Mutating an antibody Fv against an OTU domain-containing protein

Target, an OTU domain-containing protein from Acidobacteriota: MRSFDHDPIAVGKPNWLPLEMLLAPSECEDYMYMGRAGDIELYKHRWTRRYLNISSDGRCFYRLANGTYIEISRDEAIRHVSS

Starting antibody, numbered sequentially along each chain: VH: EVQLQESGPSLVKPSQTLSLTCSVTGDSITLDDVSWIRKFPGNKLEYMGYITIYGITFYHPSLKSRISITRDTSKNQYYLQLNSVTTEDTATYYCASDDFLVWGAGTTVTVSS VL: DIVLTQSPATLSVTPGDSVSLSCRASQSAGSYLHWYQQKSHESPRLLIKYASKLESGIPSRFSGSGSGTDFTLSINSVETEDFGMYFCQQDYDNLYTFGGGTKLEIK

Folding the sequences together gives this model.
């Protein structure tokens, strides 16, 4: 579990690699790069406006209402962003 | 239902800082990306910037040196500061939800000596 | 940033006329272009999302088309309640922009 409520998140150079390792190229085009929280890259789906959050080592995270992140499976993350 | 409402001064002097608050009220309020937009007297809209659910901000390049968007999640409030205003900043200021379905009613700010 | 240019600046029409409003992007916005109506003393109201998808509660006389750089909002048989400002807006990239607007007014 990770929390970002008290850590400033800098908008750096986009890092597309975690997304490209997870999704096909055509699916990657549906996402905006929104920045980084720690080592978690933040990708916003252009249609559903939901986030796909992927760490540098390829693990997926869901953000809770209190601002903490919990690890979820790839399938759970895809279901979240697609719903 | 969720409502947005802008508040702040209606008159600001040139060279001062314009400070506005967007308050979120209603049932089942959830954290959202919140945008600030303004409408000039000639009816043109400018997208000023927004703050994401993670606190990351994106600003229009023309405003980047003067604008600050912040929030207090415990109060469900979002804040706009625009430094060093001129008469060209006279506009109606809106806040809006991420999907742009919910807009505040707007607050008109006149910059005048 | 992606600059959106709307034309014409003003359309003067009689109720019952059918009209088309243009929005051109300086670079591709894909299908991520949205249309808004703003009447006097009101906040903007979403009409069309993702170039062609009619928002719930919006009359079917409104339609949208286009992709990439050229987009059109069409109003079939304008009604008196339709007069006001129309704006396009893109969220293809994370720096969103609005067009300059088209005023639809009674002839």
């Amino acid at each position: 579990m990770r929390s970002f409520d008290h850590d400033p998140i800098a908008v750096g150079k986009p890092n597309w690699l975690p997304l490209e390792m997870l999704l096909a190229p055509s699916e990657c085009e549906d996402y905006m790069y929104m920045g980084r929280a720690g080592d978690i890259e933040l990708y916003k789906h252009r249609w559903t406006r939901r986030y796909l959050n992927i760490s540098s080592d390829g693990r997926c995270f869901y953000r809770l209402a209190n601002g903490t992140y919990i690890e979820i499976s790839r399938d759970e993350a895809i279901r979240h962003v697609s719903s | 239902e969720v409502q947005l409402q802008e508040s702040g001064p209606s008159l600001v002097k040139p060279s001062q800082t314009l400070s506005l608050t967007c308050s979120v009220t209603g049932d089942s309020i959830t954290l959202d990306d919140v945008s600030w937009i303004r409408k000039f007297p000639g009816n043109k809209l400018e997208y000023m910037g927004y703050i994401t659910i993670y606190g990351i901000t994106f600003y229009h390049p023309s405003l980047k040196s003067r604008i600050s968007i912040t929030r207090d999640t415990s109060k469900n409030q979002y804040y706009l500061q625009l430094n060093s205003v001129t008469t060209e900043d006279t506009a109606t200021y809106y806040c809006a939800s991420d999907d742009f379905l919910v807009w505040g009613a707007g607050t008109t700010v006149t910059v005048s000596s | 940033d992606i600059v959106l240019t709307q034309s014409p600046a003003t359309l003067s029409v009689t109720p019952g006329d059918s009209v088309s409003l243009s929005c051109r992007a300086s670079q591709s916005a894909g299908s991520y272009l949205h249309w808004y109506q703003q009447k006097s003393h009101e906040s903007p109201r979403l009409l069309i999302k993702y170039a062609s998808k009619l928002e719930s509660g919006i009359p079917s006389r409104f339609s949208g088309s286009g992709s990439g750089t050229d987009f059109t909002l069409s109003i079939n048989s304008v009604e008196t309640e339709d007069f006001g400002m129309y704006f396009c807006q893109q969220d293809y990239d994370n720096l969103y922009t609005f067009g300059g607007g088209t005023k639809l007014e009674i002839k």

All structures and binding effects here are model predictions, and experiments might show otherwise.

1. Heavy-chain D33 forms a salt bridge with target K44 and hydrogen-bonds to target Y51. Heavy-chain Y50, Y54 and I56, in CDR-H2, cover target residues including M34, L42 and I9, respectively. True or false: would D33W+Y50W+Y54L+I56M outperform the parent, meaning the best design so far? Prediction: false, it falls far short, and the parent stays. No reliable pose emerges, so the new contacts and the cause are unknown.

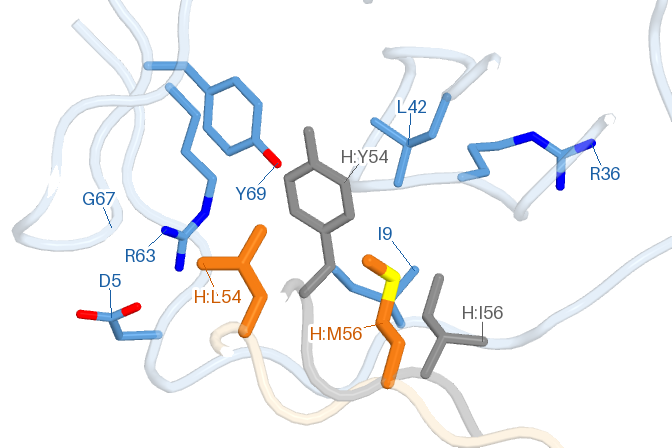
Heavy-chain Y54L+I56M, overlaid on the parent's pose near target I9, L42, R63 and Y69, with old side chains gray, new ones orange and target residues blue. Dashes in these pictures mark polar contacts in a single prediction; a bond that most other predictions lack is treated as absent in the text.

2. Heavy-chain Y50 touches target M34, while light-chain Y96, in CDR-L3, touches target M32 and hydrogen-bonds to target R49. What is the effect of Y50W+Y96F? Prediction: very unfavourable. W50 spreads across target M32, M34 and K44, but F96 lacks the hydroxyl for the hydrogen bond. That loss or crowding by tryptophan could be responsible.

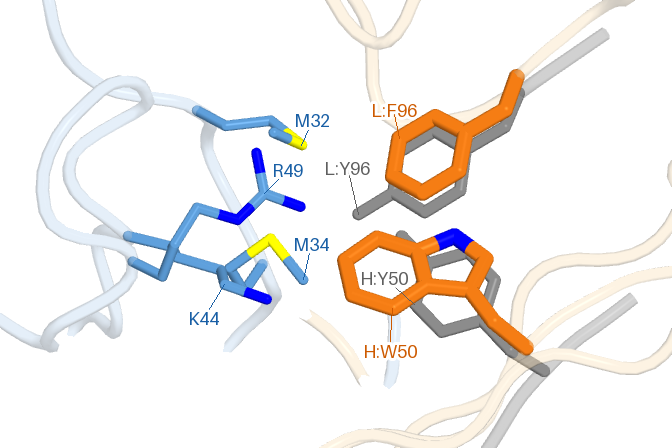
Light-chain Y96F and heavy-chain Y50W with target M32, M34, K44 and R49.

3. In CDR-L1, light-chain G30 has no stable contact, and Y32 lies against target R46 and W47, hydrogen-bonding to the latter. Does G30R+Y32F hold the target more tightly? Prediction: yes, and it becomes the parent. F32 keeps the packing, while R30 reaches the backbone of target E29 and forms a salt bridge with target D30. This pairing plausibly outweighs the lost hydrogen bond and the like charge of nearby target R46.

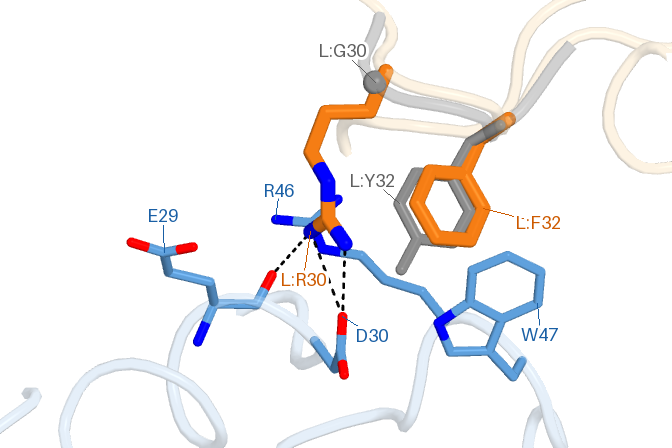
Light-chain G30R+Y32F with target E29, D30, R46 and W47.

4. Heavy-chain D98, in CDR-H3, forms salt bridges with target K44 and R49; light-chain D93 only grazes target M32 and R46. Does D98E+D93L bind more tightly or more loosely? Prediction: more loosely. L93 adds little, and E98 keeps only the K44 salt bridge. Aspartate's shorter reach may fit better between the two positive charges.

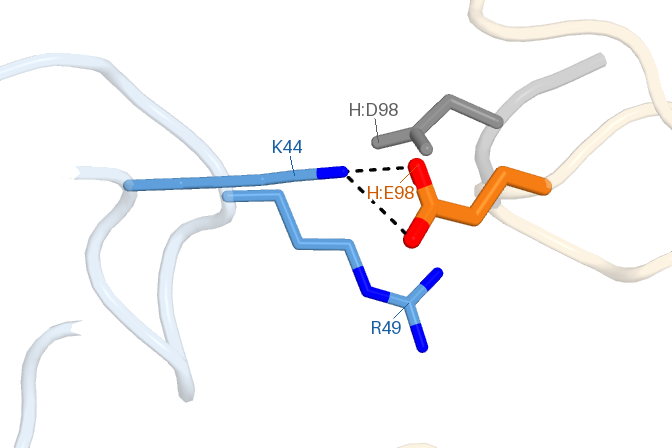
Heavy-chain D98E with target K44 and R49.

5. Heavy-chain Y59 has no stable contact, and light-chain F32 rests against target R46 and W47. Does Y59K+F32W weaken binding? Prediction: yes. K59 stays clear of the target and W32 keeps both partners, but light-chain R30 trades its earlier contacts for a salt bridge with target E29. The larger ring may disturb its neighbour.

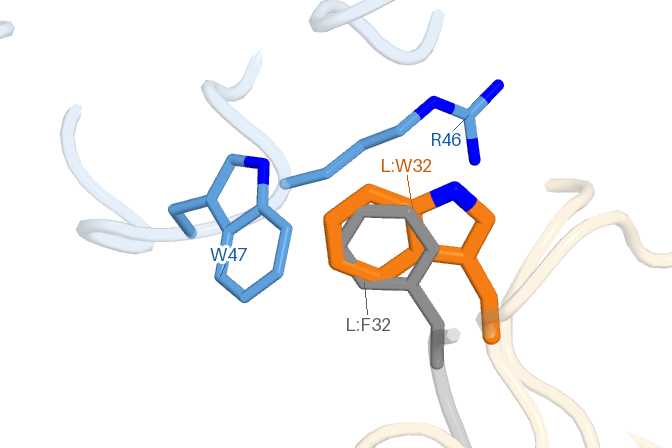
Light-chain F32W with target R46 and W47.

6. Heavy-chain D33, in CDR-H1, engages target K44 and Y51. Light-chain Y92, in CDR-L3, holds target R46 through packing and a backbone hydrogen bond. True or false: would D33N+Y92K outperform the parent? Prediction: false, by a wide margin. The pose shifts, and both new residues make only glancing contact. Removing a negative charge and adding a positive one probably suits this basic surface poorly.

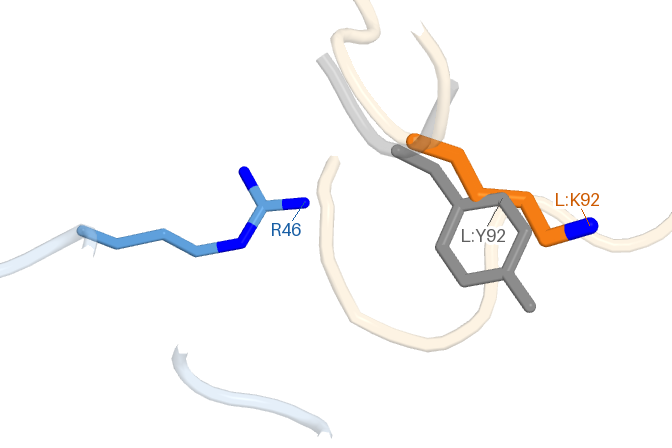
Light-chain Y92K with target R46, the parent overlaid on the new pose.

7. Heavy-chain Y50 and F58, in CDR-H2, both touch target M34, and F58 also touches target V11. What is the effect of Y50F+F58M? Prediction: neutral, so the parent stays. F50 keeps M34 and M58 keeps V11. Neither the hydroxyl at 50 nor the ring at 58 appears essential on this nonpolar patch.

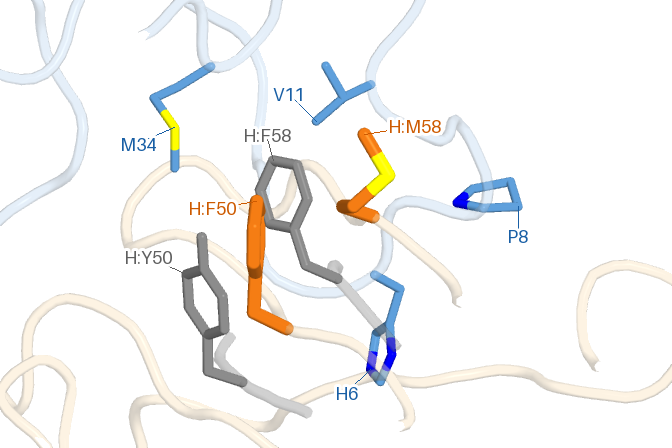
Heavy-chain Y50F+F58M with target V11 and M34.

8. Heavy-chain Y54 nestles among target L42, Y51, R63 and Y69 and hydrogen-bonds to target N53; heavy-chain F58 covers target V11 and M34. Does Y54F+F58I hold on more tightly? Prediction: no, its grip stays similar. F54 touches all the same partners, while I58 only brushes M34. The ring at 54 seems to matter more than its hydroxyl.

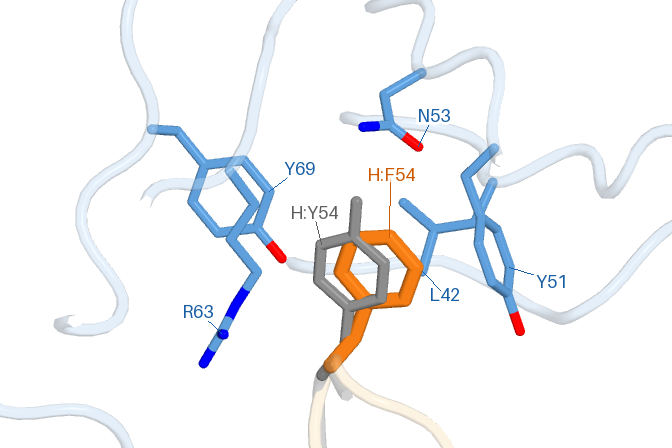
Heavy-chain Y54F with target L42, Y51, N53, R63 and Y69.

9. Heavy-chain L31, in CDR-H1, skims target R63, and light-chain F32 lies against target R46 and W47. Does L31D+F32T bind more tightly or more loosely? Prediction: more loosely, although D31 gains a salt bridge with R63. T32 still touches both partners, but a small polar side chain probably covers them less well than a flat ring.

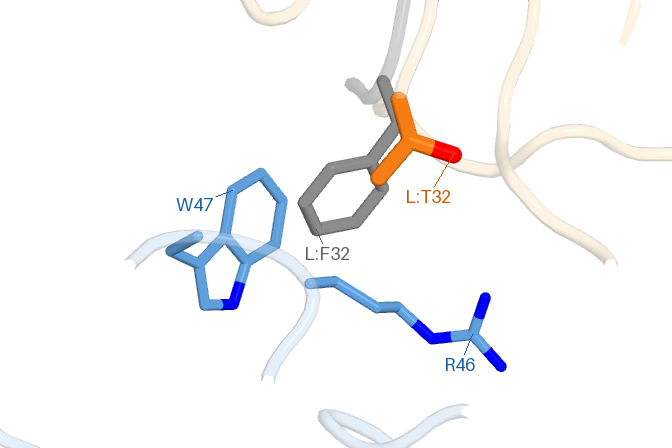
Light-chain F32T with target R46 and W47.

10. Heavy-chain I29 has no stable contact. Heavy-chain I53, in CDR-H2, touches target Y51, and its backbone hydrogen-bonds to target R63. Does I29V+I53L weaken binding? Prediction: no, binding looks unaffected, and the parent stays. V29 remains out of contact and L53 keeps Y51 but loses the hydrogen bond. These similar nonpolar side chains seem tolerated.

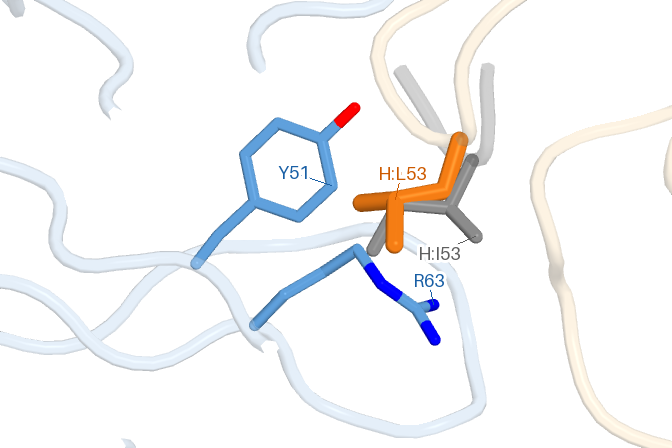
Heavy-chain I53L with target Y51 and R63.

11. Heavy-chain Y54 sits among target L42, Y51, R63 and Y69, and light-chain Y96 meets target M32 and R49. True or false: would Y54S+Y96L outperform the parent? Prediction: false, it does much worse. The pose shifts, S54 hardly reaches its neighbours and L96 loses contact. Serine is probably too small for this site, though either mutation could drive the loss.

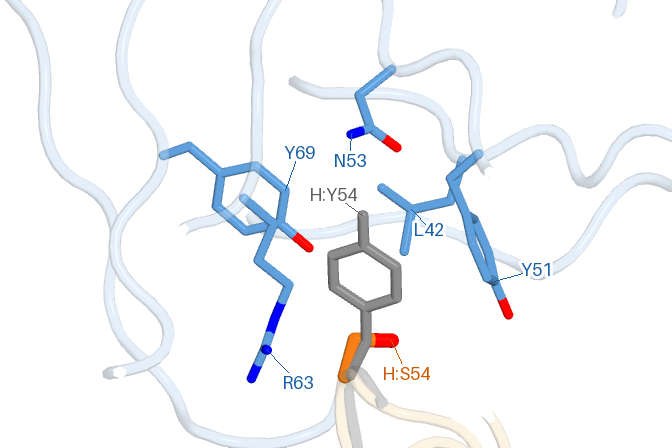
Heavy-chain Y54S with target L42, Y51, N53, R63 and Y69.

12. Heavy-chain Y59 has no stable contact, while heavy-chain D98 pairs with target K44 and R49. Light-chain Y92 holds target R46, and light-chain Y96 meets target M32 and R49. What is the effect of Y59P+D98P+Y92H+Y96N? Prediction: very unfavourable. The pose shifts; H92 keeps R46, but P98 forms no salt bridges, and P59 and N96 touch nothing steadily. Lost charge pairing and proline's backbone constraints may both contribute.

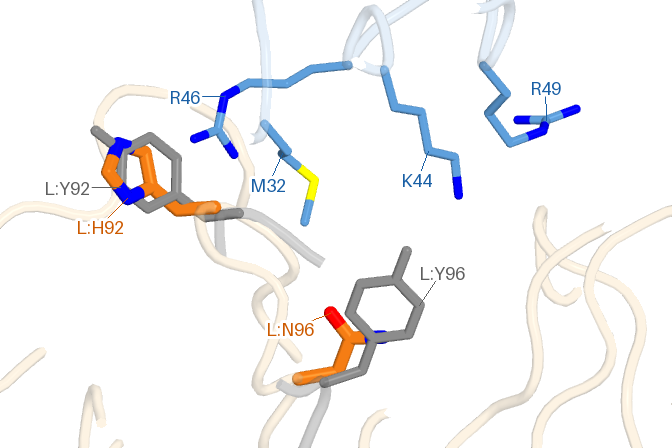
Light-chain Y92H+Y96N with target M32, K44, R46 and R49.

13. Heavy-chain I53 contacts target Y51 and R63, while heavy-chain D99, in CDR-H3, has no stable contact. Does I53Q+D99M hold on more tightly? Prediction: yes, and it becomes the parent. Q53 keeps the same contacts and M99 makes none. Heavy-chain D33, Y54 and I56 gain some packing, but the contacts leave the improvement largely unexplained.

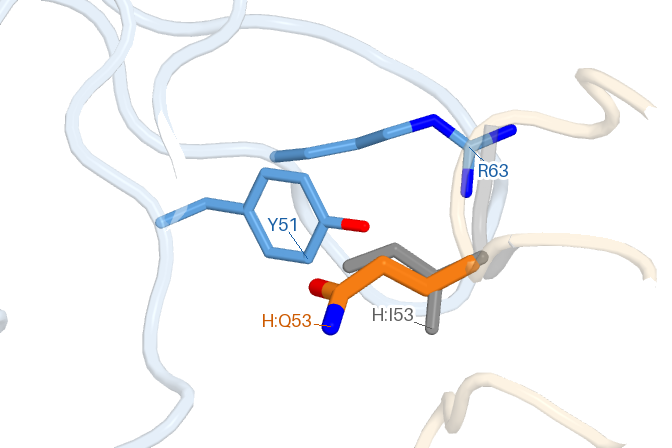
Heavy-chain I53Q with target Y51 and R63.

14. Heavy-chain V34, M99 and F100 have no stable contacts. Light-chain N94, in CDR-L3, touches target M32 and hydrogen-bonds to the backbone of target Y33. Does V34W+M99L+F100L+N94H bind more tightly or more loosely? Prediction: more tightly, making it the parent. H94 preserves both contacts, L99 now leans on target R49, and heavy-chain T30 gains hydrogen bonds to target R63 and A65. W34 and L100 stay out of contact and might reshape the loops, but no single mutation can be credited.

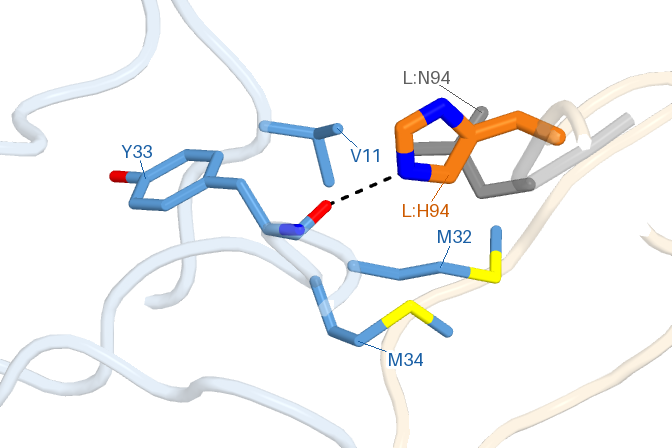
Light-chain N94H with target V11, M32, Y33 and M34.

15. Heavy-chain T30, in CDR-H1, hydrogen-bonds to target R63 and A65. Light-chain Y50, in CDR-L2, lies against target W47 and hydrogen-bonds to target R46, W47 and R49. Does T30Y+Y50H weaken binding? Prediction: no, it is about level, and the parent stays. Y30 spreads over target R63, A65 and G67, while H50 keeps only the W47 packing. Gain and loss may cancel.

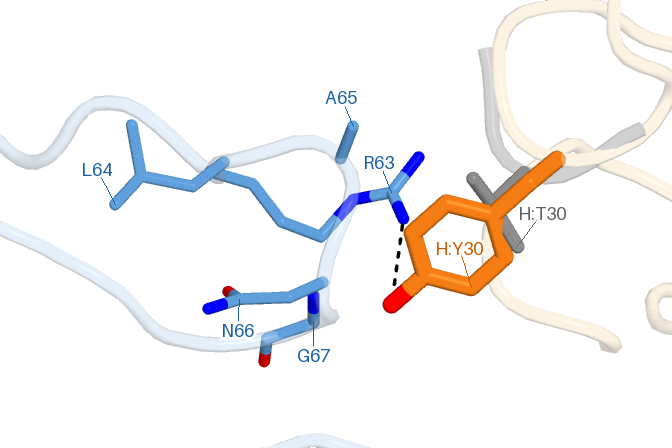
Heavy-chain T30Y with target R63, A65 and G67.

16. Heavy-chain T30 bonds to target R63 and A65, heavy-chain I56 covers target I9, V11 and G35, and heavy-chain D98 pairs with target K44 and R49. Light-chain Y96 now only skims target M32 and K44. True or false: would T30V+I56Q+D98H+Y96R outperform the parent? Prediction: false, it is far weaker. The pose shifts, and the new residues make faint contact at most. Likely causes include lost salt bridges, an added positive charge and a polar glutamine on a nonpolar patch.

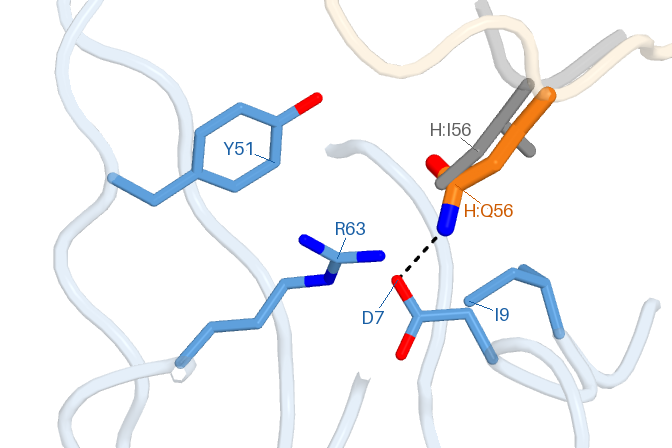
Heavy-chain I56Q with target D7, I9, Y51 and R63, the parent overlaid on the new pose.

17. Light-chain F32 and Y92 both lie against target R46, and F32 also meets target W47. What is the effect of F32I+Y92D? Prediction: very unfavourable. I32 keeps both partners and D92 forms a salt bridge with R46, but the packing and backbone hydrogen bond at 92 vanish, as does light-chain R30's salt bridge. Charge pairing apparently cannot replace the rings around this arginine.

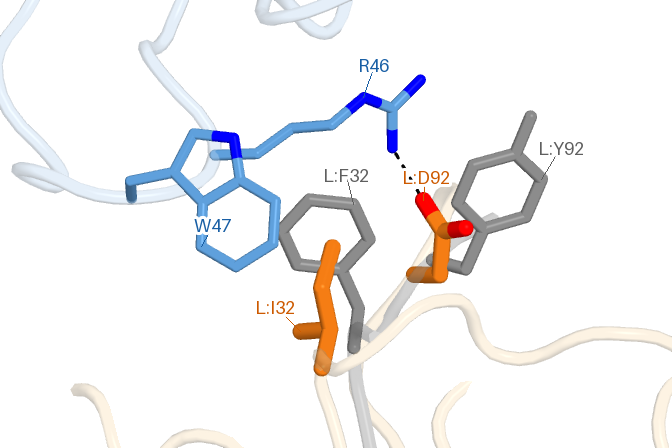
Light-chain F32I+Y92D with target R46 and W47.

18. Heavy-chain L99 leans on target R49, and light-chain Y92 holds target R46. Does L99D+Y92K hold on more tightly? Prediction: no, its grip loosens. D99 touches R49 without forming a salt bridge, and K92 keeps the backbone hydrogen bond but loses the packing. Lysine is probably a poor neighbour for arginine, and position 99 may prefer a nonpolar residue.

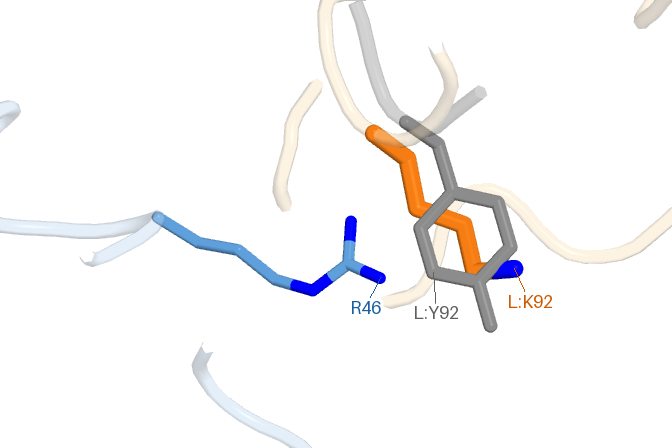
Light-chain Y92K with target R46.

Design 14 is the best overall and is predicted to bind far better than the starting antibody. It carries heavy-chain V34W+I53Q+D99L+F100L and light-chain G30R+Y32F+N94H.

Final sequence: VH: EVQLQESGPSLVKPSQTLSLTCSVTGDSITLDDWSWIRKFPGNKLEYMGYITQYGITFYHPSLKSRISITRDTSKNQYYLQLNSVTTEDTATYYCASDLLLVWGAGTTVTVSS VL: DIVLTQSPATLSVTPGDSVSLSCRASQSARSFLHWYQQKSHESPRLLIKYASKLESGIPSRFSGSGSGTDFTLSINSVETEDFGMYFCQQDYDHLYTFGGGTKLEIK

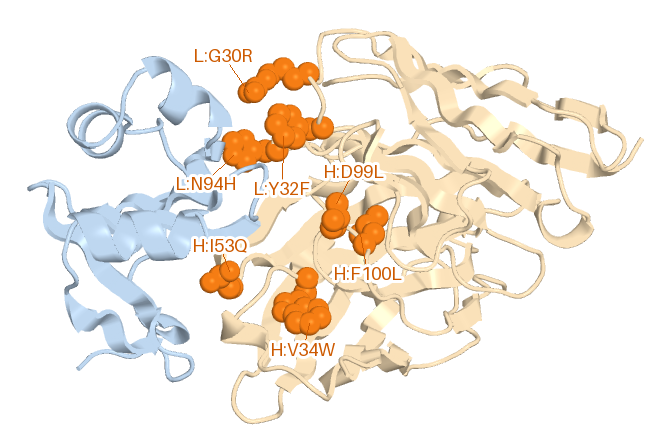
The final complex, with the target pale blue, the antibody pale orange and side chains that differ from the start as orange spheres.

What does this target want? Because every design combines mutations, preferences at single positions are inferences. The predictions favour aspartates facing target K44 and R49, at heavy-chain 33 and 98 and the untested light-chain 91, and an arginine at light-chain 30 reaching target D30. They favour tyrosine or phenylalanine at heavy-chain 54, among target L42, Y51, R63 and Y69. Around target R46 and W47, they favour phenylalanine at light-chain 32 and tyrosine at light-chain 92.

Isoleucine at heavy-chain 56 suits target I9 and V11, and leucine at heavy-chain 99 suits the flank of target R49. Heavy-chain 53 and 58 are more forgiving. Light-chain Y96 is best kept: despite its faint final contacts, every design replacing it is predicted to be far weaker.

The predictions argue against tryptophan at heavy-chain 50 or light-chain 32, extra positive charge at light-chain 92 or 96, and giving up the aromatic rings at heavy-chain 54 or light-chain 32 and 92, even when the design gains a salt bridge.